# Tuning a minibinder against a predicted ester cyclase

The target is a predicted ester cyclase from Pseudomonadota, possibly a single domain of it: MPALAARNLQPPDAGKIKEVYAPNVQWHGPLMKELYGTASVTHQTLALIGMIPDGAWLPQHICSNPCDEGGTKVAVRWIIEGHHLGYGELGKPTGERLFVMGMSHYHIINGKIVDEWVIYDHLALLAQIKLGQMEEA

The starting design is a three-helix minibinder: GDIYELKQAAFDFVEKLFSNGGDSDPEEAILILEVVFVFASIFYIKRRTDDDDDELEEFIEEYIEEQLKEFIEIFKKFFEN

Backbone model:
Amino acid sequence: MPALAARNLQPPDAGKIKEVYAPNVQWHGPLMKELYGTASVTHQTLALIGMIPDGAWLPQHICSNPCDEGGTKVAVRWIIEGHHLGYGELGKPTGERLFVMGMSHYHIINGKIVDEWVIYDHLALLAQIKLGQMEEA
Amino acid sequence: GDIYELKQAAFDFVEKLFSNGGDSDPEEAILILEVVFVFASIFYIKRRTDDDDDELEEFIEEYIEEQLKEFIEIFKKFFEN
């Protein structure tokens, strides 16, 4: 469980998405963003690594429950720390130190993720880029 | 700080709902956390900008309000569909 979540955000393990995710995975992100299939999840993961190449994904708490409809549901509270060093959805690299808190939910069936929901503090991240470190306290 | 603790309390609440019911909808948890994150960010910025920085405070409030309006519009479309 923790190894599956940790591998999504670290460079050596981006190539293992087909081993972790079901082929038709549904991925749900902030602001109603939705992705489908392992190719889309791979692209999102590489884009994140490109924006924050020194990023560290730090799980803080993990819990799981059996799902009434089958499989297991897993919730992971996490932190990402790093620097805005690459281009992407956040625009030109600013060099700012980034600290973001988030949570991921997974629905796992037969050892593969079939659904993933990701939420993180997007407003705090944008404020860190525009206003510097005033948001970290 | 207290903003960090507020966010952690929101995570704790969502995790308790997840653990207690098994019926907790991840989309509902996302909505709860988004609302908490938005209010915490607004409160944090307003507290950090004092009276001597009224123009900056007003700019930041308008920026966050604009982002909140976009979220609300997305939220409305989600529940309409």
């Amino acid at each position: 469980m923790p190894a599956l979540a940790a591998r999504n955000l670290q460079p050596p393990d981006a190539g293992k998405i087909k081993e972790v995710y079901a082929p038709n995975v549904q991925w749900h992100g902030p602001l109603m963003k939705e992705l489908y299939g392992t190719a889309s999840v791979t692209h999102q993961t590489l884009a994140l690594i490109g924006m924050i190449p020194d990023g560290a994904w730090l799980p803080q708490h993990i819990c799981s429950n059996p799902c009434d409809e089958g499989g297991t549901k897993v919730a992971v509270r996490w932190i990402i720390e790093g620097h805005h060093l690459g281009y992407g959805e956040l625009g030109k690299p600013t060099g700012e130190r980034l600290f973001v808190m988030g949570m991921s939910h997974y629905h796992i069936i037969n050892g593969k993720i079939v659904d993933e929901w990701v939420i993180y503090d997007h407003l705090a991240l944008l404020a860190q880029i525009k206003l510097g470190q005033m948001e970290e306290a | 700080g207290d903003i960090y603790e507020l966010k952690q309390a929101a995570f704790d609440f969502v995790e308790k709902l997840f653990s207690n019911g098994g019926d907790s909808d991840p989309e509902e948890a996302i909505l709860i956390l988004e609302v908490v994150f938005v209010f915490a960010s607004i409160f944090y910025i307003k507290r950090r900008t004092d009276d001597d920085d009224d123009e900056l405070e007003e700019f930041i409030e308008e920026y966050i309000e604009e982002q909140l309006k976009e979220f609300i519009e997305i939220f409305k479309k989600f529940f309409e569909n």

Binder helices 1 and 2 lie across target strands bearing H61, R77, M101, M103 and W117, and reach a target helix at L123. All structures and effects here come from computational prediction, and real binding may differ.

Each round mutates the binder, working from the reference, meaning the best design so far.

## Round 1

In helix 1, K7 forms a salt bridge with target D121 and E15 another with target R77. Q67 has no steady contact. What do K7E, E15D and Q67K do?

Result: The design ranks worse and cannot be placed reliably. E7 would put an acid beside target D121, and the shorter D15 may not reach its partners.

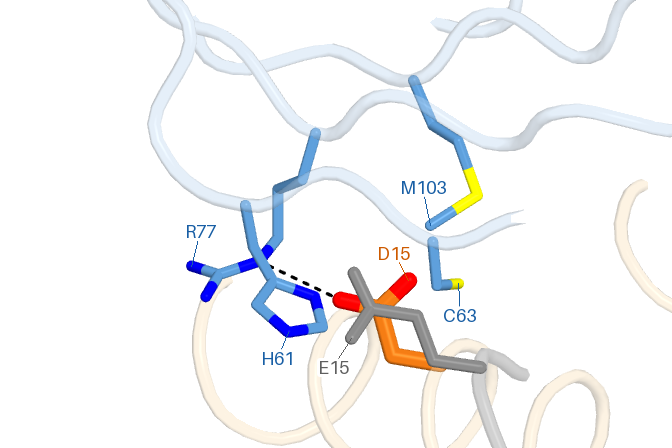
E15D near target H61, R77 and M103, with the old side chain gray, the new orange and target residues blue. Here and below, any dashes link polar atoms that lie close in one sampled model; the text counts only contacts that most of the models share.

## Round 2

E15 also meets target H61 and M103, F18 covers target C63, A75 and H105, and I74 touches target L31 and M32. How do E15K, F18M and I74V fare?

Result: They rank far worse, with no dependable pose. Repulsion between K15 and target R77 is plausible, as is poorer packing without the F18 ring.

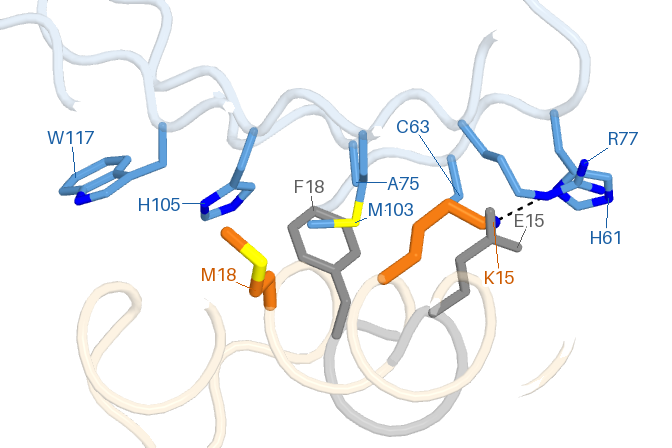
F18M and E15K near target H61, R77, M103 and H105.

## Round 3

E15 hydrogen-bonds to target H61, while loop residue S24 only grazes target K73. What follows from E15A, S24E and Q67T?

Result: The set is predicted to be strongly deleterious, and placement is uncertain. Alanine probably gives up glutamate's polar bonds without filling its space.

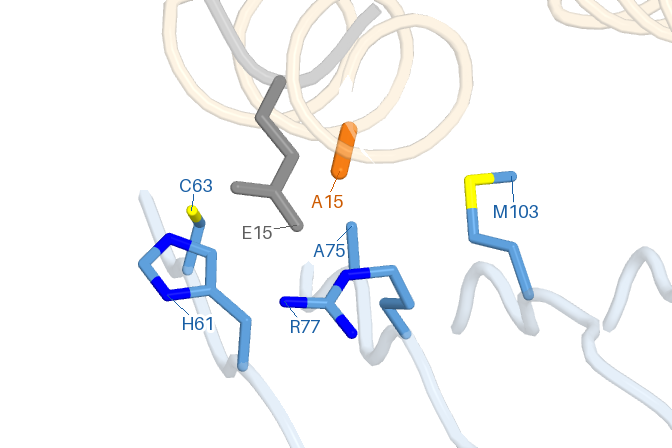
E15A near target H61, R77 and M103.

## Round 4

Y4 rests on target M101, Q8 and E15 bond to target R77, and I45 has no steady partner. What about Y4H, Q8P, E15Q and I45V?

Result: This ranks far worse, without a trustworthy pose. Proline may disrupt helix 1, so E15Q cannot be judged alone.

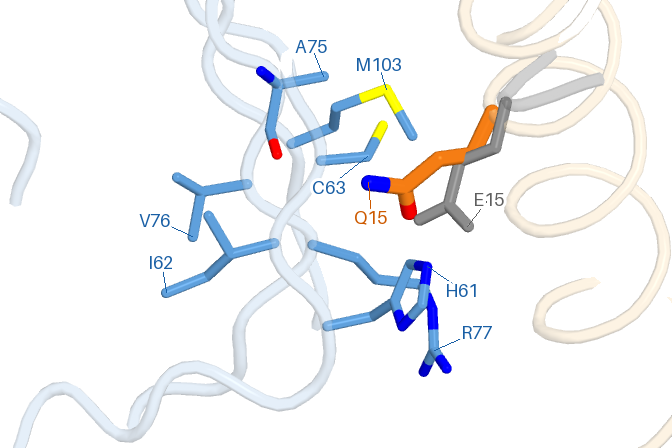
E15Q near target H61, R77 and M103.

## Round 5

F11 lies over target M101 and M103, F18 over H105, and I30 against W117, which E27 skims. What happens with F11D, F18Y, E27R and I30M?

Result: The design ranks worse and finds no convincing placement. Burying aspartate against methionines is one likely cost.

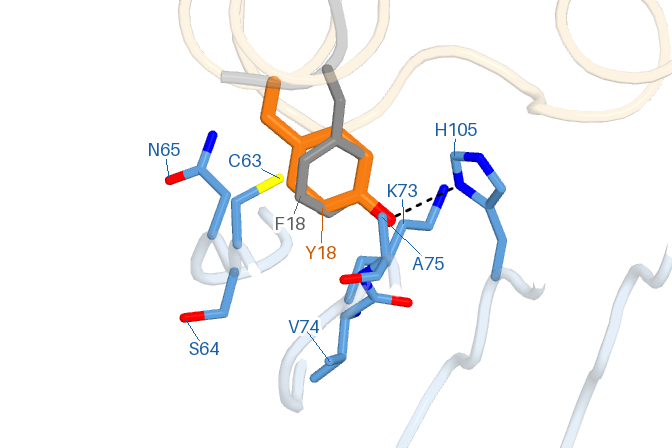
F18Y near target C63, K73, A75 and H105.

## Round 6

F37, in helix 2, sits against target I119, Y120 and D121. What does F37D do alone?

Result: It ranks far worse, and the pose becomes unreliable. Aspartate presumably sacrifices hydrophobic packing while repelling target D121.

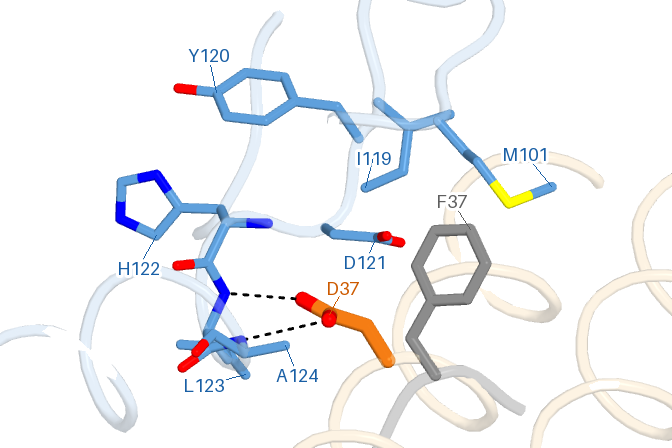
F37D near target I119, Y120 and D121.

## Round 7

E15 pairs with target R77, S19 brushes target C63, I30 meets target W117 and I119, and Q67 lacks a partner. How do E15M, S19V, I30Q and Q67Y compare?

Result: They are predicted to be beneficial and become the reference. M15 trades the salt bridge for packing against target H61, C63, A75 and M103, and V19 settles against C63. Q30 hydrogen-bonds to the backbone of target G29 and V118, while Y67 reaches target L31 and L123. Added nonpolar contact probably helps, though no mutation is isolated.

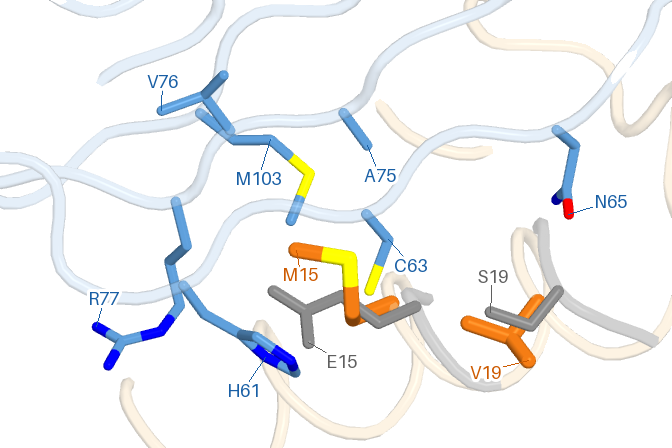
E15M and S19V near target H61, C63, A75 and M103.

## Round 8

In helix 3, Y63 touches target L126 and F71 target L31, while I45 in helix 2 grazes target A127. What is the effect of I45R, Y63F and F71V?

Result: The design ranks worse. None of the new residues holds a steady contact, suggesting looser coverage of the target's leucines.

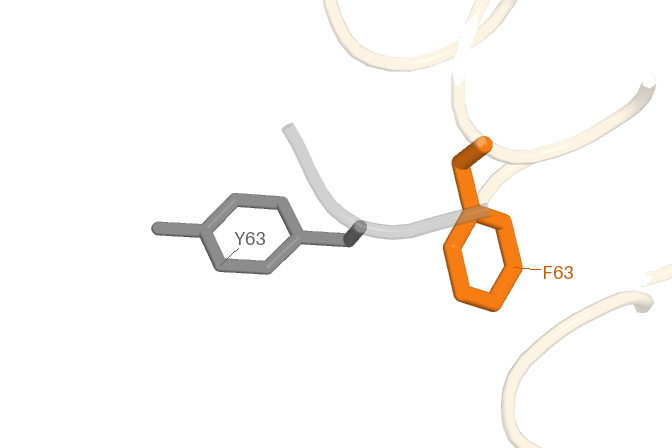
Y63F, with the old binder laid onto the new pose and no target residue close enough to draw.

## Round 9

S41 contacts target L123, I74 contacts target L31 and M32, and K46 has no steady partner. What do S41T, K46R and I74R bring?

Result: They are predicted to be neutral, and the reference stays. T41 keeps target L123 and R74 keeps M32, perhaps through its aliphatic stem.

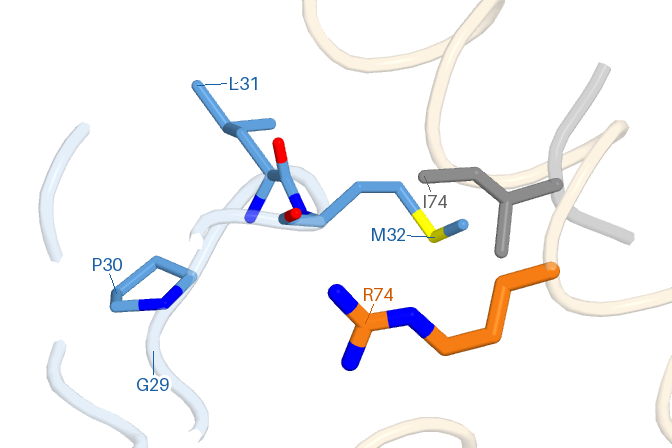
I74R near target L31 and M32.

## Round 10

F18 and P26 both touch target H105, D23 sits near the like-charged target D68, and I45 skims target A127. How do F18Y, D23K, P26G and I45L perform?

Result: They rank worse. Y18 hydrogen-bonds to the backbone of target Y106 but leaves C63 and A75, K23 bonds to target K73 through the backbone, and G26 only brushes target W117. Lost packing may outweigh the new bonds.

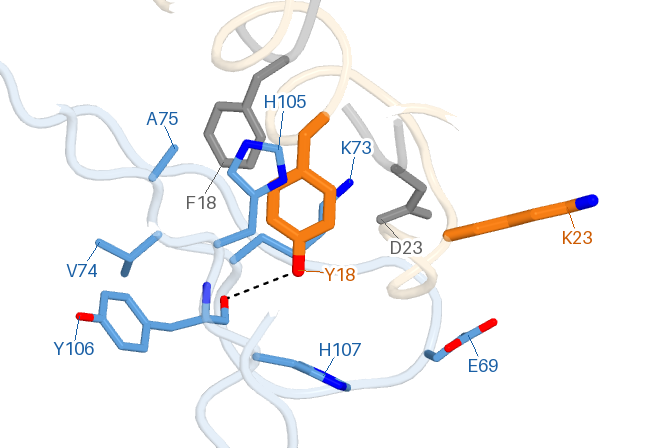
F18Y and D23K near target K73, H105 and Y106.

## Round 11

Y44 hydrogen-bonds to the backbone of target M134 and E135, and P26 rests on target W117. What comes of D23S, P26G, Y44E and K46Q?

Result: The combination is predicted to be deleterious. E44 loses those contacts, and an acid seems ill suited beside target E135 and E136. Glycine again leaves target W117 almost untouched.

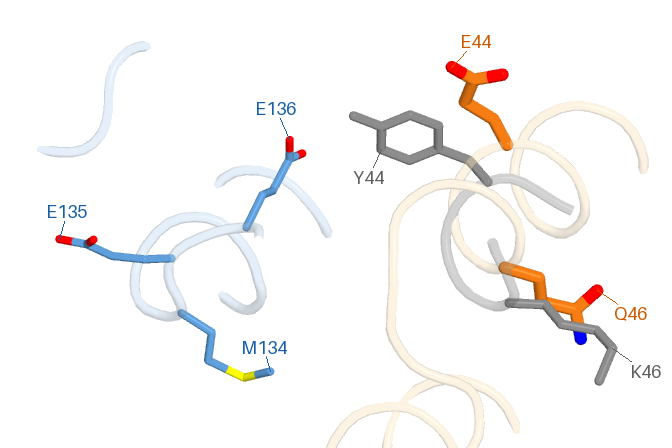
Y44E and K46Q near target M134, E135 and E136.

## Round 12

F11 spans target R77, M101, G102 and M103. What does the single mutation F11A do?

Result: It ranks better and is carried forward. A11 retains only target R77, but K7 now packs against target D121, Q8 against R77 and D12 against H61. Removing the ring may let helix 1 seat more closely.

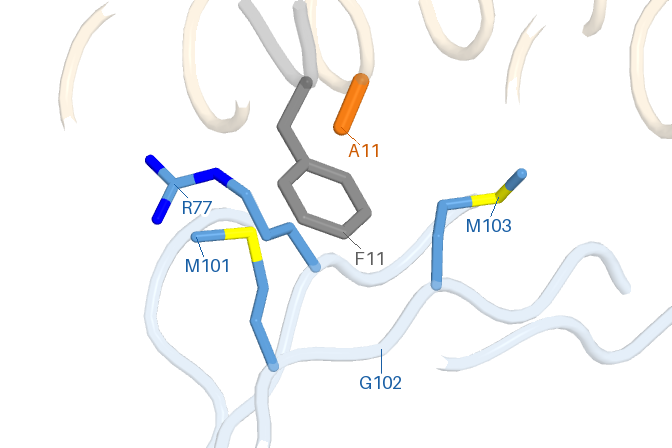
F11A near target R77, M101, G102 and M103.

## Round 13

F59 nestles among target L123, L126, A127, K130 and L131. Binder L31 touches target M32, and E55 has no steady partner. What about L31V, E55M and F59G?

Result: The design ranks worse. G59 abandons the target helix, and V31 hardly reaches target M32. Glycine probably costs both packing and helix stability.

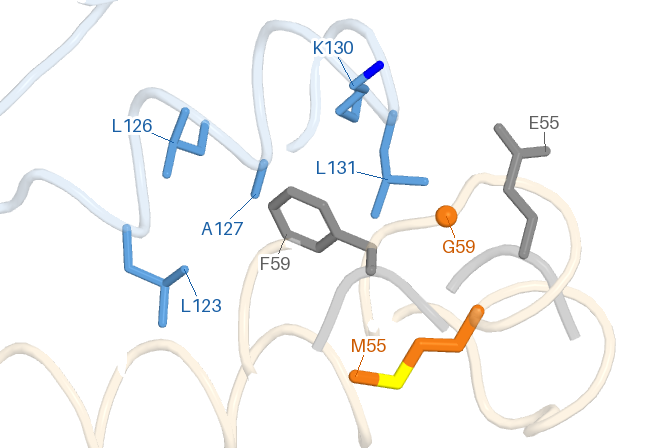
F59G and E55M near target L123, L126 and L131.

## Round 14

In the loop before helix 3, T49 grazes target M134 and D53 makes no steady contact. Y67 lies against target L31. How do T49F, D53N and Y67F fare?

Result: They are predicted to be beneficial and form the new reference. F49 gains target L131, F67 keeps target L31, and N53 remains free. The added hydrophobic contact is a plausible, unisolated cause.

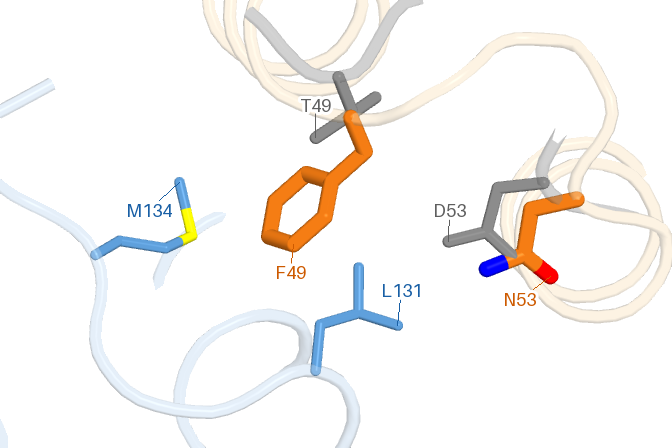
T49F and D53N near target L131 and M134.

## Round 15

K7 pairs with target D121, D23 adjoins target E69, binder L31 meets target L31, and F59 covers the target helix. What follows from K7H, D23K, L31F and F59Y?

Result: The design ranks worse, and its pose shifts. H7 replaces the salt bridge with a hydrogen bond, F31 turns to target M32, and Y59 keeps only target L126. A hydroxyl may fit poorly among these leucines.

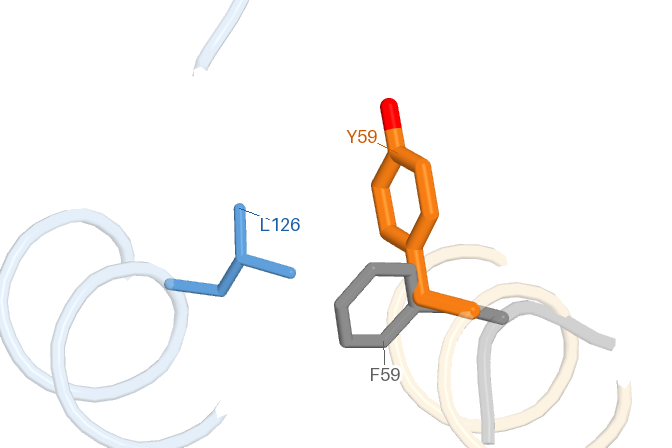
F59Y near target L126, with the old binder laid onto the new pose.

## Round 16

D12 forms a salt bridge with target R77, D23 touches target E69, S24 skims target K73, and L56 contacts target L131. What do D12S, D23A, S24Q and L56M do?

Result: They are predicted to be neutral, leaving the reference unchanged. S12 loses the bridge and M56 only brushes target L131, while A23 removes a like-charge pairing. These effects may cancel or simply be small.

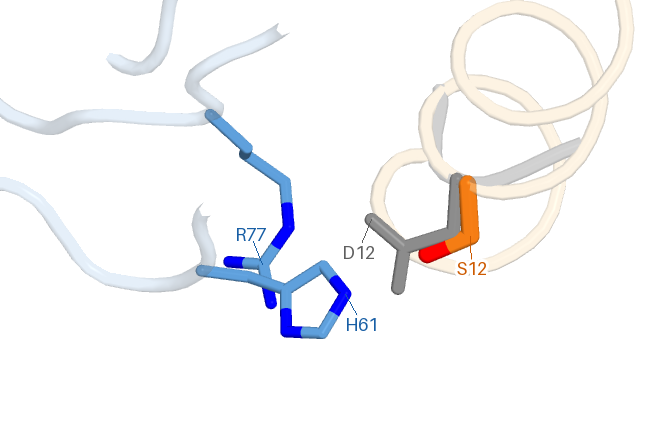
D12S near target H61 and R77.

## What this target wants

The best design, from round 14, ranks far better than the start and has a confidently predicted interface. It carries F11A, E15M, S19V, I30Q, T49F, D53N and Q67F: GDIYELKQAAADFVMKLFVNGGDSDPEEAQLILEVVFVFASIFYIKRRFDDDNDELEEFIEEYIEEFLKEFIEIFKKFFEN

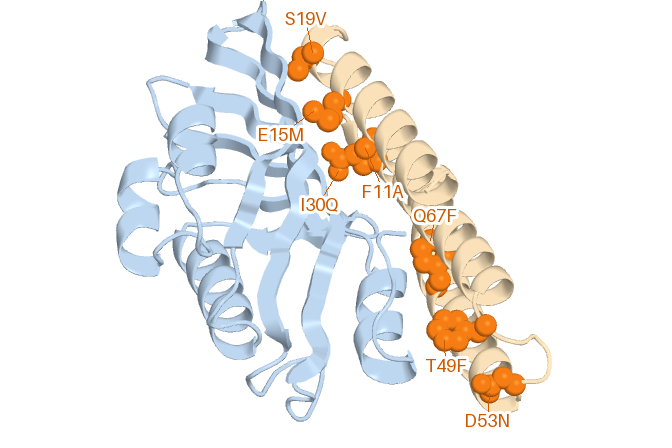
The final complex, target pale blue and binder pale orange, with side chains that differ from the start as orange spheres.

On the target's strands, the predictions favor nonpolar binder side chains: methionine at 15, phenylalanine at 18 and 37, valine at 19 and proline at 26. Position 11 does better with alanine than phenylalanine, and only positions 11 and 37 are tested alone.

Around target L123 to L131, the favored design uses F49, F59 and Y63, with F67 covering target L31. Its polar anchors include K7 to target D121, Q30 to target H105, and Y44 to the backbone of target E135.

The predictions argue against aspartate at 37 and, less certainly, acids at 7, 11 or 44, proline at 8, glycine at 26 or 59, and tyrosine at 18 or 59.